# Designing a minibinder for a Halobacillus HPr domain-containing protein

The target is an HPr domain-containing protein from Halobacillus.

Target sequence: MEVTRMEELSSYQLHLHQPLQTNQVMKLYKLVSKSNQNVYVHQNHLIADSGHLPKLMSFFLLMDINEPLVMIIDGEEVEQTFQEIESSWKDNIAEANCRRRYTDSIINSNSSIFV

Starting minibinder sequence: SISETVEKLDQIIDAFLKAGDSESALELLISFLSGARSLGNKELVRQALERMGKDFPDLVEEYDEAMN

A model of the two together, with the target as the first chain:
Amino acid sequence: MEVTRMEELSSYQLHLHQPLQTNQVMKLYKLVSKSNQNVYVHQNHLIADSGHLPKLMSFFLLMDINEPLVMIIDGEEVEQTFQEIESSWKDNIAEANCRRRYTDSIINSNSSIFV
Amino acid sequence: SISETVEKLDQIIDAFLKAGDSESALELLISFLSGARSLGNKELVRQALERMGKDFPDLVEEYDEAMN
């Protein structure tokens, strides 16, 4: 049975060459708050939901600029959302790659997926 | 560096407090303290507890002991 909603799950890896400014973190928070998407950021032991501003700020204060940042986007129009984030951070991003991409049919039919 | 991280933390806390949003300032501190502990960065933990003691003195003992 196929799920009728068009949801995607994608994992992106970003390398930053300089720390994000507070307004760039705020732009991520605002973008996520206007959408039905869930955007998570992860590095080593740190994880944050981008829809929660204080925790998101804490994440970017603590992250190691010399390590890759993983961003997980779950929802509709995931690639469009990532492109908006990437554009907002263009001066800080050294490299960005999509690690994984899953669709609703894979997610709903296989509970064991790698992200 | 540690000093740069603390400076930025203080600026954001100050911005929340100046806007009258002490709930967000506290939540930032709690999240930062938790993250610093998970990274094993004892100096950032000390700095976070010191700042919490200044702005939220009634709560600092709860987070010093409970978050170890």
């Amino acid at each position: 049975m196929e799920v009728t909603r068009m949801e995607e799950l994608s994992s992106y890896q970003l390398h930053l060459h300089q720390p994000l400014q507070t307004n760039q973190v705020m732009k991520l928070y605002k973008l996520v708050s206007k959408s039905n998407q869930n955007v998570y950021v992860h590095q080593n032991h740190l994880i944050a939901d981008s829809g929660h501003l204080p925790k998101l700020m804490s994440f970017f204060l603590l992250m190691d600029i010399n390590e890759p940042l993983v961003m997980i986007i779950d929802g509709e129009e995931v690639e469009q959302t990532f492109q908006e984030i990437e554009s907002s951070w263009k001066d800080n991003i050294a490299e960005a790659n999509c690690r994984r991409r899953y669709t609703d049919s894979i997610i709903n039919s296989n509970s064991s997926i790698f992200v | 560096s540690i000093s740069e991280t603390v400076e930025k933390l203080d600026q954001i806390i100050d911005a929340f407090l100046k806007a009258g949003d002490s709930e967000s300032a506290l939540e930032l501190l709690i999240s930062f303290l938790s993250g610093a502990r998970s990274l094993g960065n004892k100096e950032l933990v000390r700095q976070a507890l010191e700042r919490m003691g200044k702005d939220f003195p009634d709560l600092v003992e709860e987070y010093d002991e409970a978050m170890n």

All structures and changes in binding described here come from computation, not from measurement.

## Round 1

How does the starting design, our first reference, respond to L28I+S38D in its second helix?

Result: The modelled interface deteriorates sharply, and both mutations are dropped. Binder Leu28 originally rests against target Met57 and Ser58, while Ser38 grazes target His45 and Leu46. The mutant cannot be placed reliably. Branching near the backbone at 28 or a new charge at 38 could be responsible.

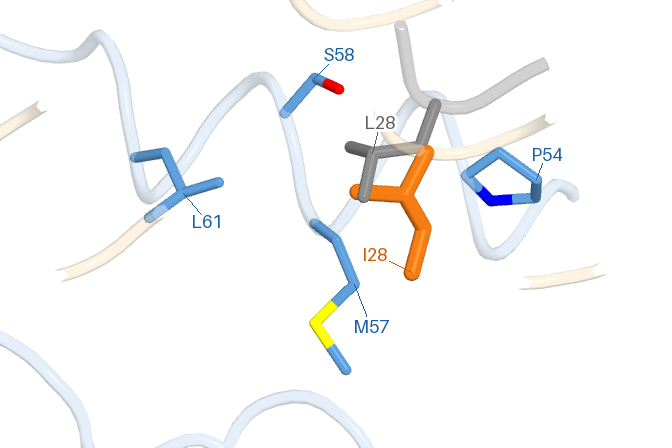
L28I beside target Pro54, Met57, Ser58 and Leu61, with the old side chain gray, the new one orange and target residues blue. Here and below, any dashes link polar atoms that lie close in one sampled model; only those that persist from model to model count as bonds in the text.

## Round 2

What happens with L39E, near the end of the binder's second helix?

Result: There is a large predicted loss, so the reference stands. Binder Leu39 lies against target Leu46, on a strand, and Leu62, in a helix. With glutamate, no dependable binding arrangement emerges. A carboxylate is probably a poor substitute for leucine against these nonpolar side chains.

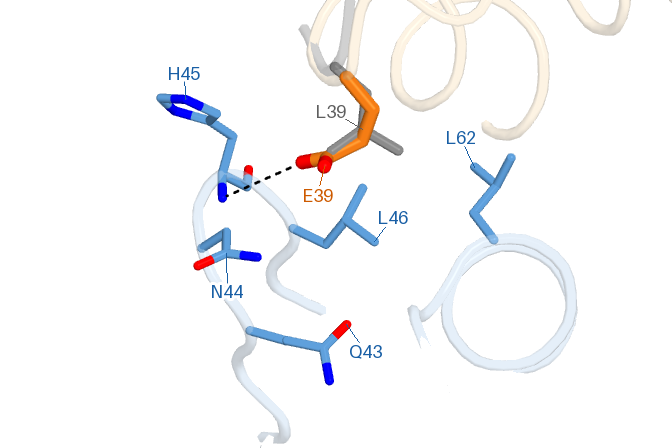
L39E with target Gln43, Asn44, His45, Leu46 and Leu62.

## Round 3

What does I13V+L59K do, altering the binder's first and fourth helices?

Result: The design is predicted to bind better and becomes the reference. Neither position makes lasting contact with the target, before or after, so contacts do not explain the gain. An effect on the binder's own fold is possible, but neither mutation can be credited alone.

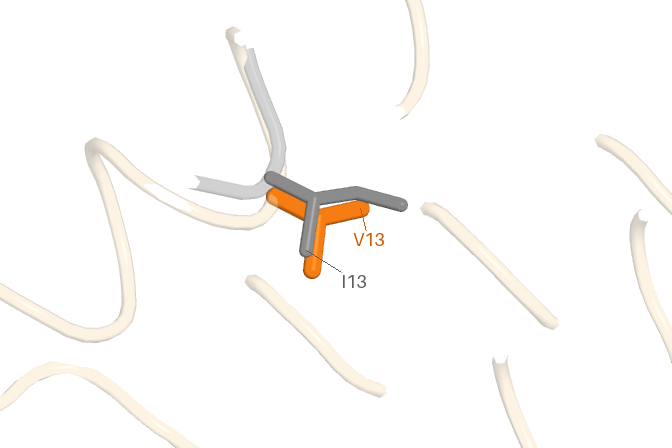
I13V, with no target residue close enough to draw.

## Round 4

How does L9R+L39M, in the first and second helices, compare with the reference?

Result: The pair is predicted to destabilize the complex greatly and is discarded. Binder Leu9 normally meets target Leu61, and Leu39 meets target Leu46 and Leu62; the mutant has no trustworthy placement. Arginine brings charge to a nonpolar contact, while methionine stays hydrophobic but changes shape. Either could contribute.

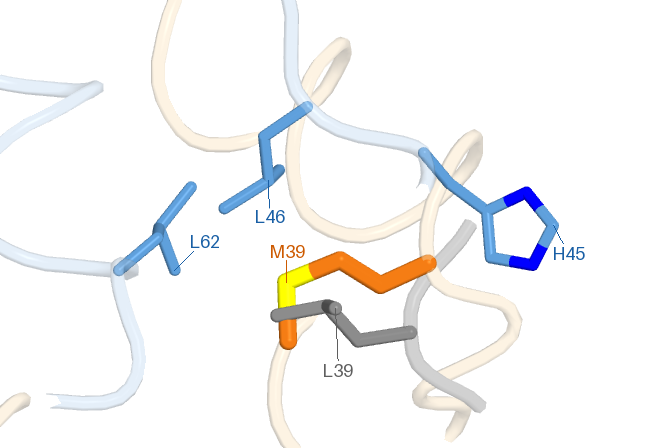
L39M with target His45, Leu46 and Leu62.

## Round 5

What follows from G35A, which adds a methyl group to the second helix?

Result: The modelled interaction gets much weaker, and glycine stays. Binder Gly35 only brushes target Leu46 and Leu62, yet alanine leaves the complex without a reliable arrangement. Alanine usually suits helices, so the likely problem is space: the helix may approach too closely to admit a side chain.

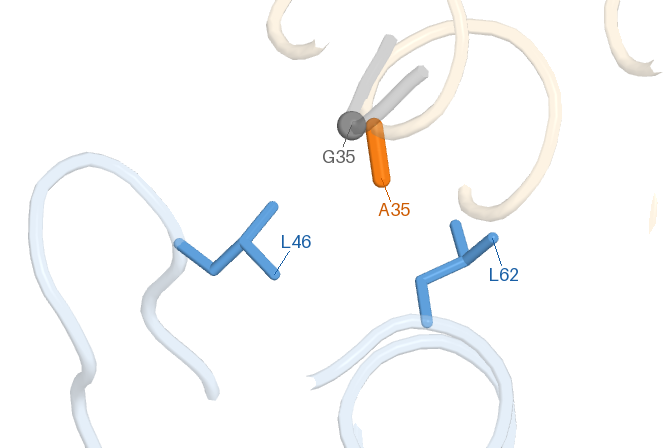
G35A with target Leu46 and Leu62.

## Round 6

How does the binder fare with K8A+L39D, in its first and second helices?

Result: It is predicted to bind worse, leaving the reference unchanged. The binder sits differently, with Ala8 against target Ile47 where Lys8 lay against Leu61. Asp39 touches and hydrogen-bonds to target His45, giving up Leu46 and Leu62. The polar contact apparently fails to compensate, though the two mutations cannot be judged separately.

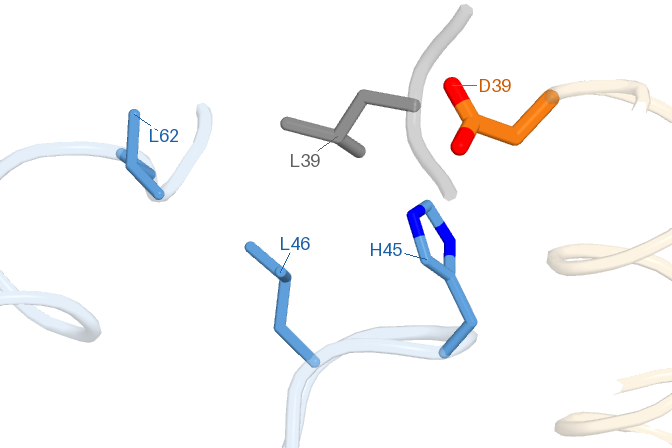
L39D with target His45, Leu46 and Leu62.

## Round 7

What is the effect of L9V in the first helix?

Result: A large predicted loss rules it out. Binder Val9 hardly reaches target Leu61, which leucine contacts well. Elsewhere, binder Glu27 stops resting against target His52, and the backbone of binder Ser31 loses its hydrogen bond to target Ser58. Leucine's reach seems to help seat the wider interface.

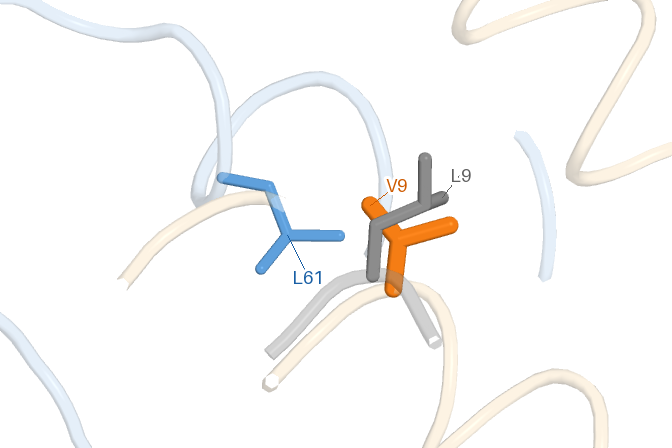
L9V with target Leu61.

## Round 8

What comes of L39K+L44M, in the second and third helices?

Result: The modelled interface deteriorates, and neither mutation is kept. Binder Lys39 still lies along target Leu62 and hydrogen-bonds to its backbone, but the Leu46 contact disappears. Binder Met44 skims target Leu62 just as Leu44 does. Losing Leu46 is a plausible cause, although methionine may also matter.

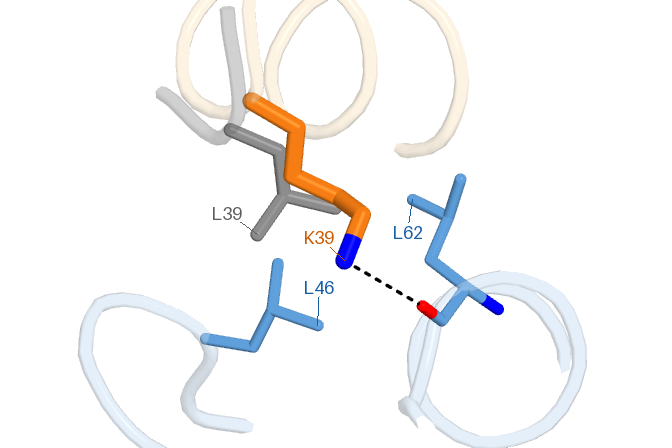
L39K with target Leu46 and Leu62.

## Round 9

How does A36Q in the second helix affect the complex?

Result: It is predicted to destabilize the complex severely, so alanine remains. Binder Ala36 makes only glancing contact with target Leu62, and the glutamine variant yields no credible placement. As at neighboring Gly35, a light contact may mark a tight space, here ill suited to a longer, polar side chain.

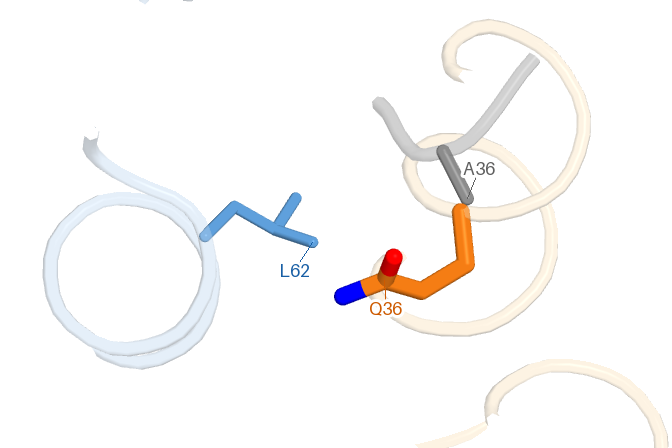
A36Q with target Leu62.

## Round 10

What happens when the second helix carries L39T?

Result: The design is predicted to bind far worse and is set aside. Binder Thr39 keeps the contact with target Leu46 but loses Leu62. No replacement at 39 has been seen to hold both, which suggests that leucine's size and nonpolar shape suit it to bridging the two.

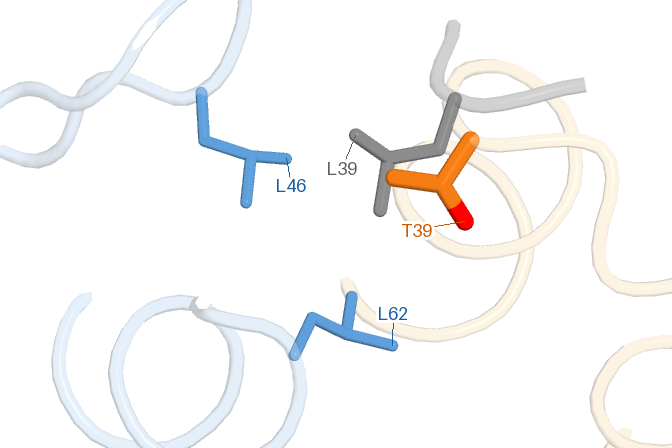
L39T with target Leu46 and Leu62.

## Round 11

What does I12L+L28I do, exchanging isomers in the first and second helices?

Result: The modelled interaction weakens greatly, and the reference holds. There, binder Ile12 contacts target Met57 and Leu61, while Leu28 covers target Pro54, Met57 and Ser58. The mutant cannot be positioned with confidence. Size and hydrophobicity are preserved, pointing to shape. L28I also features in round 1, but neither round isolates it.

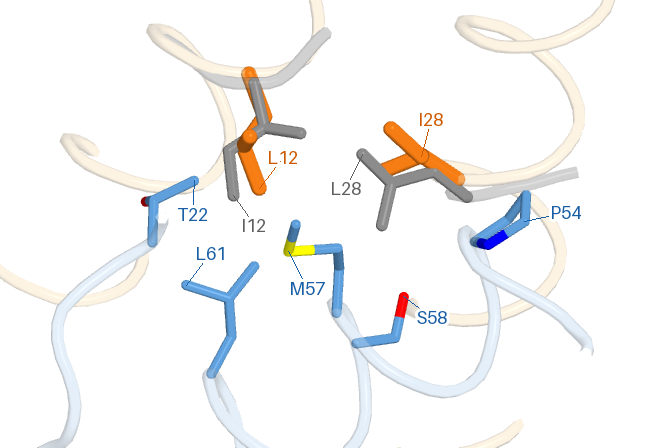
L28I and I12L with target Thr22, Pro54, Met57, Ser58 and Leu61.

## Round 12

How does the design respond to E65P, in a loop near the binder's C-terminus?

Result: The modelled interface improves, and this design becomes the reference. Neither glutamate nor proline holds a persistent contact with the target, so the reason is not visible in the contacts. Proline might stiffen the loop, or removing a negative charge might help.

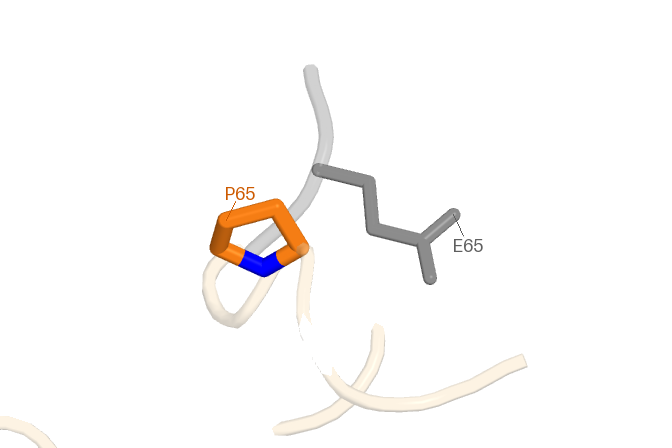
E65P, with no target residue near enough to show.

## Round 13

What follows from E23K, a charge reversal early in the second helix?

Result: There is a predicted gain, and Lys23 joins the reference. Binder position 23 has no stable target contact with either side chain. Longer-range electrostatics could be involved, since L59K and E65P also make the binder less negative, but that is conjecture.

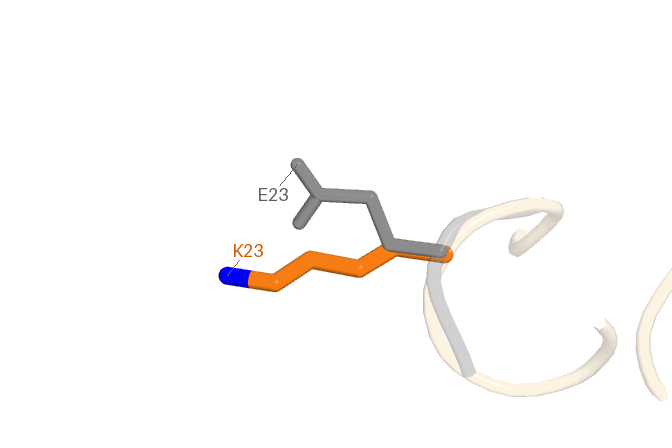
E23K, with no target residue within drawing range.

## Round 14

How does F16D+S24T, in the first and second helices, fare?

Result: The modelled interface deteriorates heavily, and the pair is dropped. Binder Phe16 normally leans on target Leu53, while Ser24 just grazes target Pro54. No reliable arrangement is found for the mutant. Trading an aromatic ring for a charge beside leucine is the likelier cause, but threonine is not tested alone.

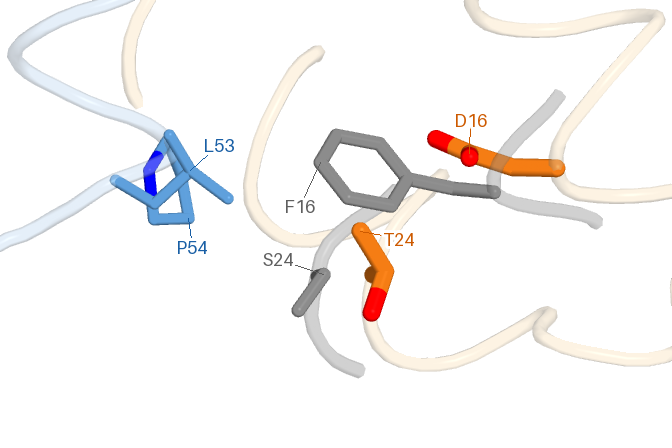
F16D and S24T with target Leu53 and Pro54.

## Round 15

What is the effect of L28Y in the second helix?

Result: The binder is predicted to bind much worse, so leucine stays. Binder Leu28 fits against target Pro54, Met57 and Ser58, whereas tyrosine gives no convincing placement. Its ring may be too bulky. Together with the isoleucine variants, this suggests a site selective for leucine's shape.

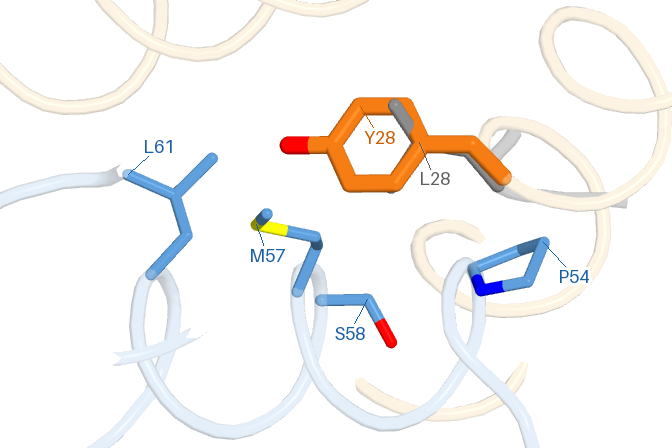
L28Y with target Pro54, Met57, Ser58 and Leu61.

## Round 16

What does S31Q do in the middle of the second helix?

Result: The modelled interaction gets weaker, and serine is retained. Like Ser31, binder Gln31 contacts target Lys55 and hydrogen-bonds through its backbone to target Ser58. The unchanged contacts leave the loss unexplained, though a longer side chain may be harder to accommodate.

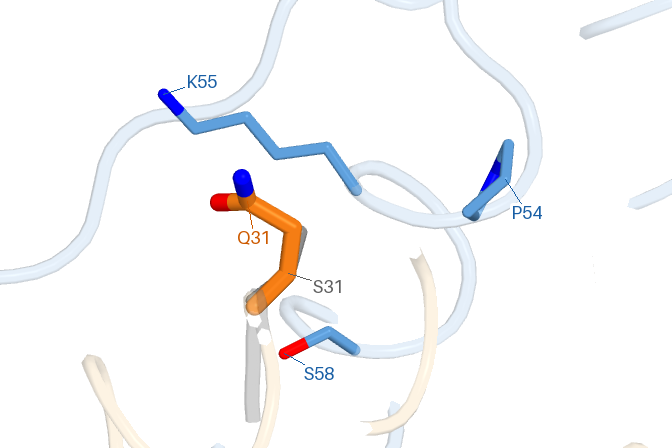
S31Q with target Pro54, Lys55 and Ser58.

## Round 17

How does K8V in the first helix compare with the reference?

Result: It brings a predicted loss and is not kept. Binder Lys8 lies against target Leu61, but the mutant sits differently, with Val8 meeting target Tyr40, Ile47 and Ala48. The Ala8 variant in round 6 also shifts and contacts Ile47, so lysine's length or charge may favor the original placement.

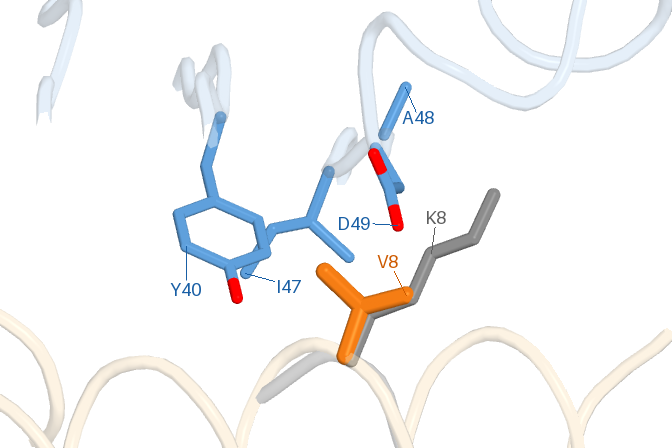
K8V with target Tyr40, Ile47, Ala48 and Asp49, the old binder overlaid on the new pose.

## What the target wants from a binder

The best design is the reference from round 13, carrying I13V+E23K+L59K+E65P. It is predicted to bind far better than the start, and its interface is modelled with confidence.

Final sequence: SISETVEKLDQIVDAFLKAGDSKSALELLISFLSGARSLGNKELVRQALERMGKDFPDKVEEYDPAMN

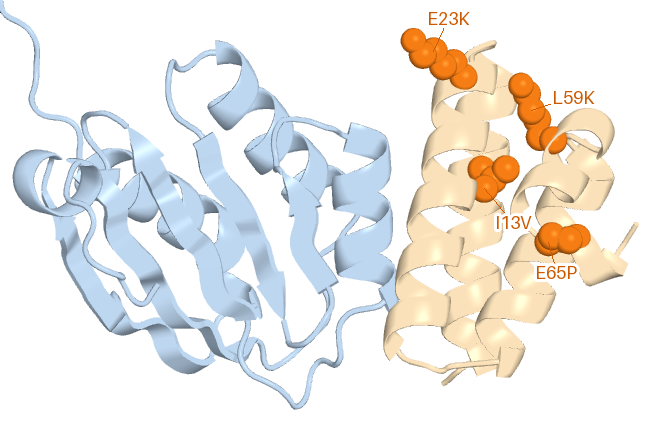
The final complex, with the target pale blue, the binder pale orange and side chains that differ from the start as orange spheres.

The predictions favor preserving a closely fitted, largely nonpolar face on the binder's first two helices. Binder Lys8, Leu9, Ile12 and Phe32 gather around target Leu61. Binder Leu28 covers target Pro54, Met57 and Ser58, and Leu39 bridges target Leu46 and Leu62. Leucine is the preferred side chain at 9, 28 and 39, and lysine at 8. Ile12 and Phe16, the latter against target Leu53, also look worth keeping, though each is changed only in a pair.

Binder Glu27 rests against target His52 and Pro54, and the backbones of binder Ser31 and Phe32 hydrogen-bond to target Ser58; Glu27 and Phe32 are never varied. Along this helix, the models favor small residues: Ser31, Gly35 and Ala36.

The predictions argue against adding bulk at those small positions, shortening the side chains at 8 and 9, or placing charged or polar groups at 39, even when they form a hydrogen bond. Every predicted gain comes from positions without lasting target contact, so the favored approach is to keep the contact face intact and explore the rest of the binder.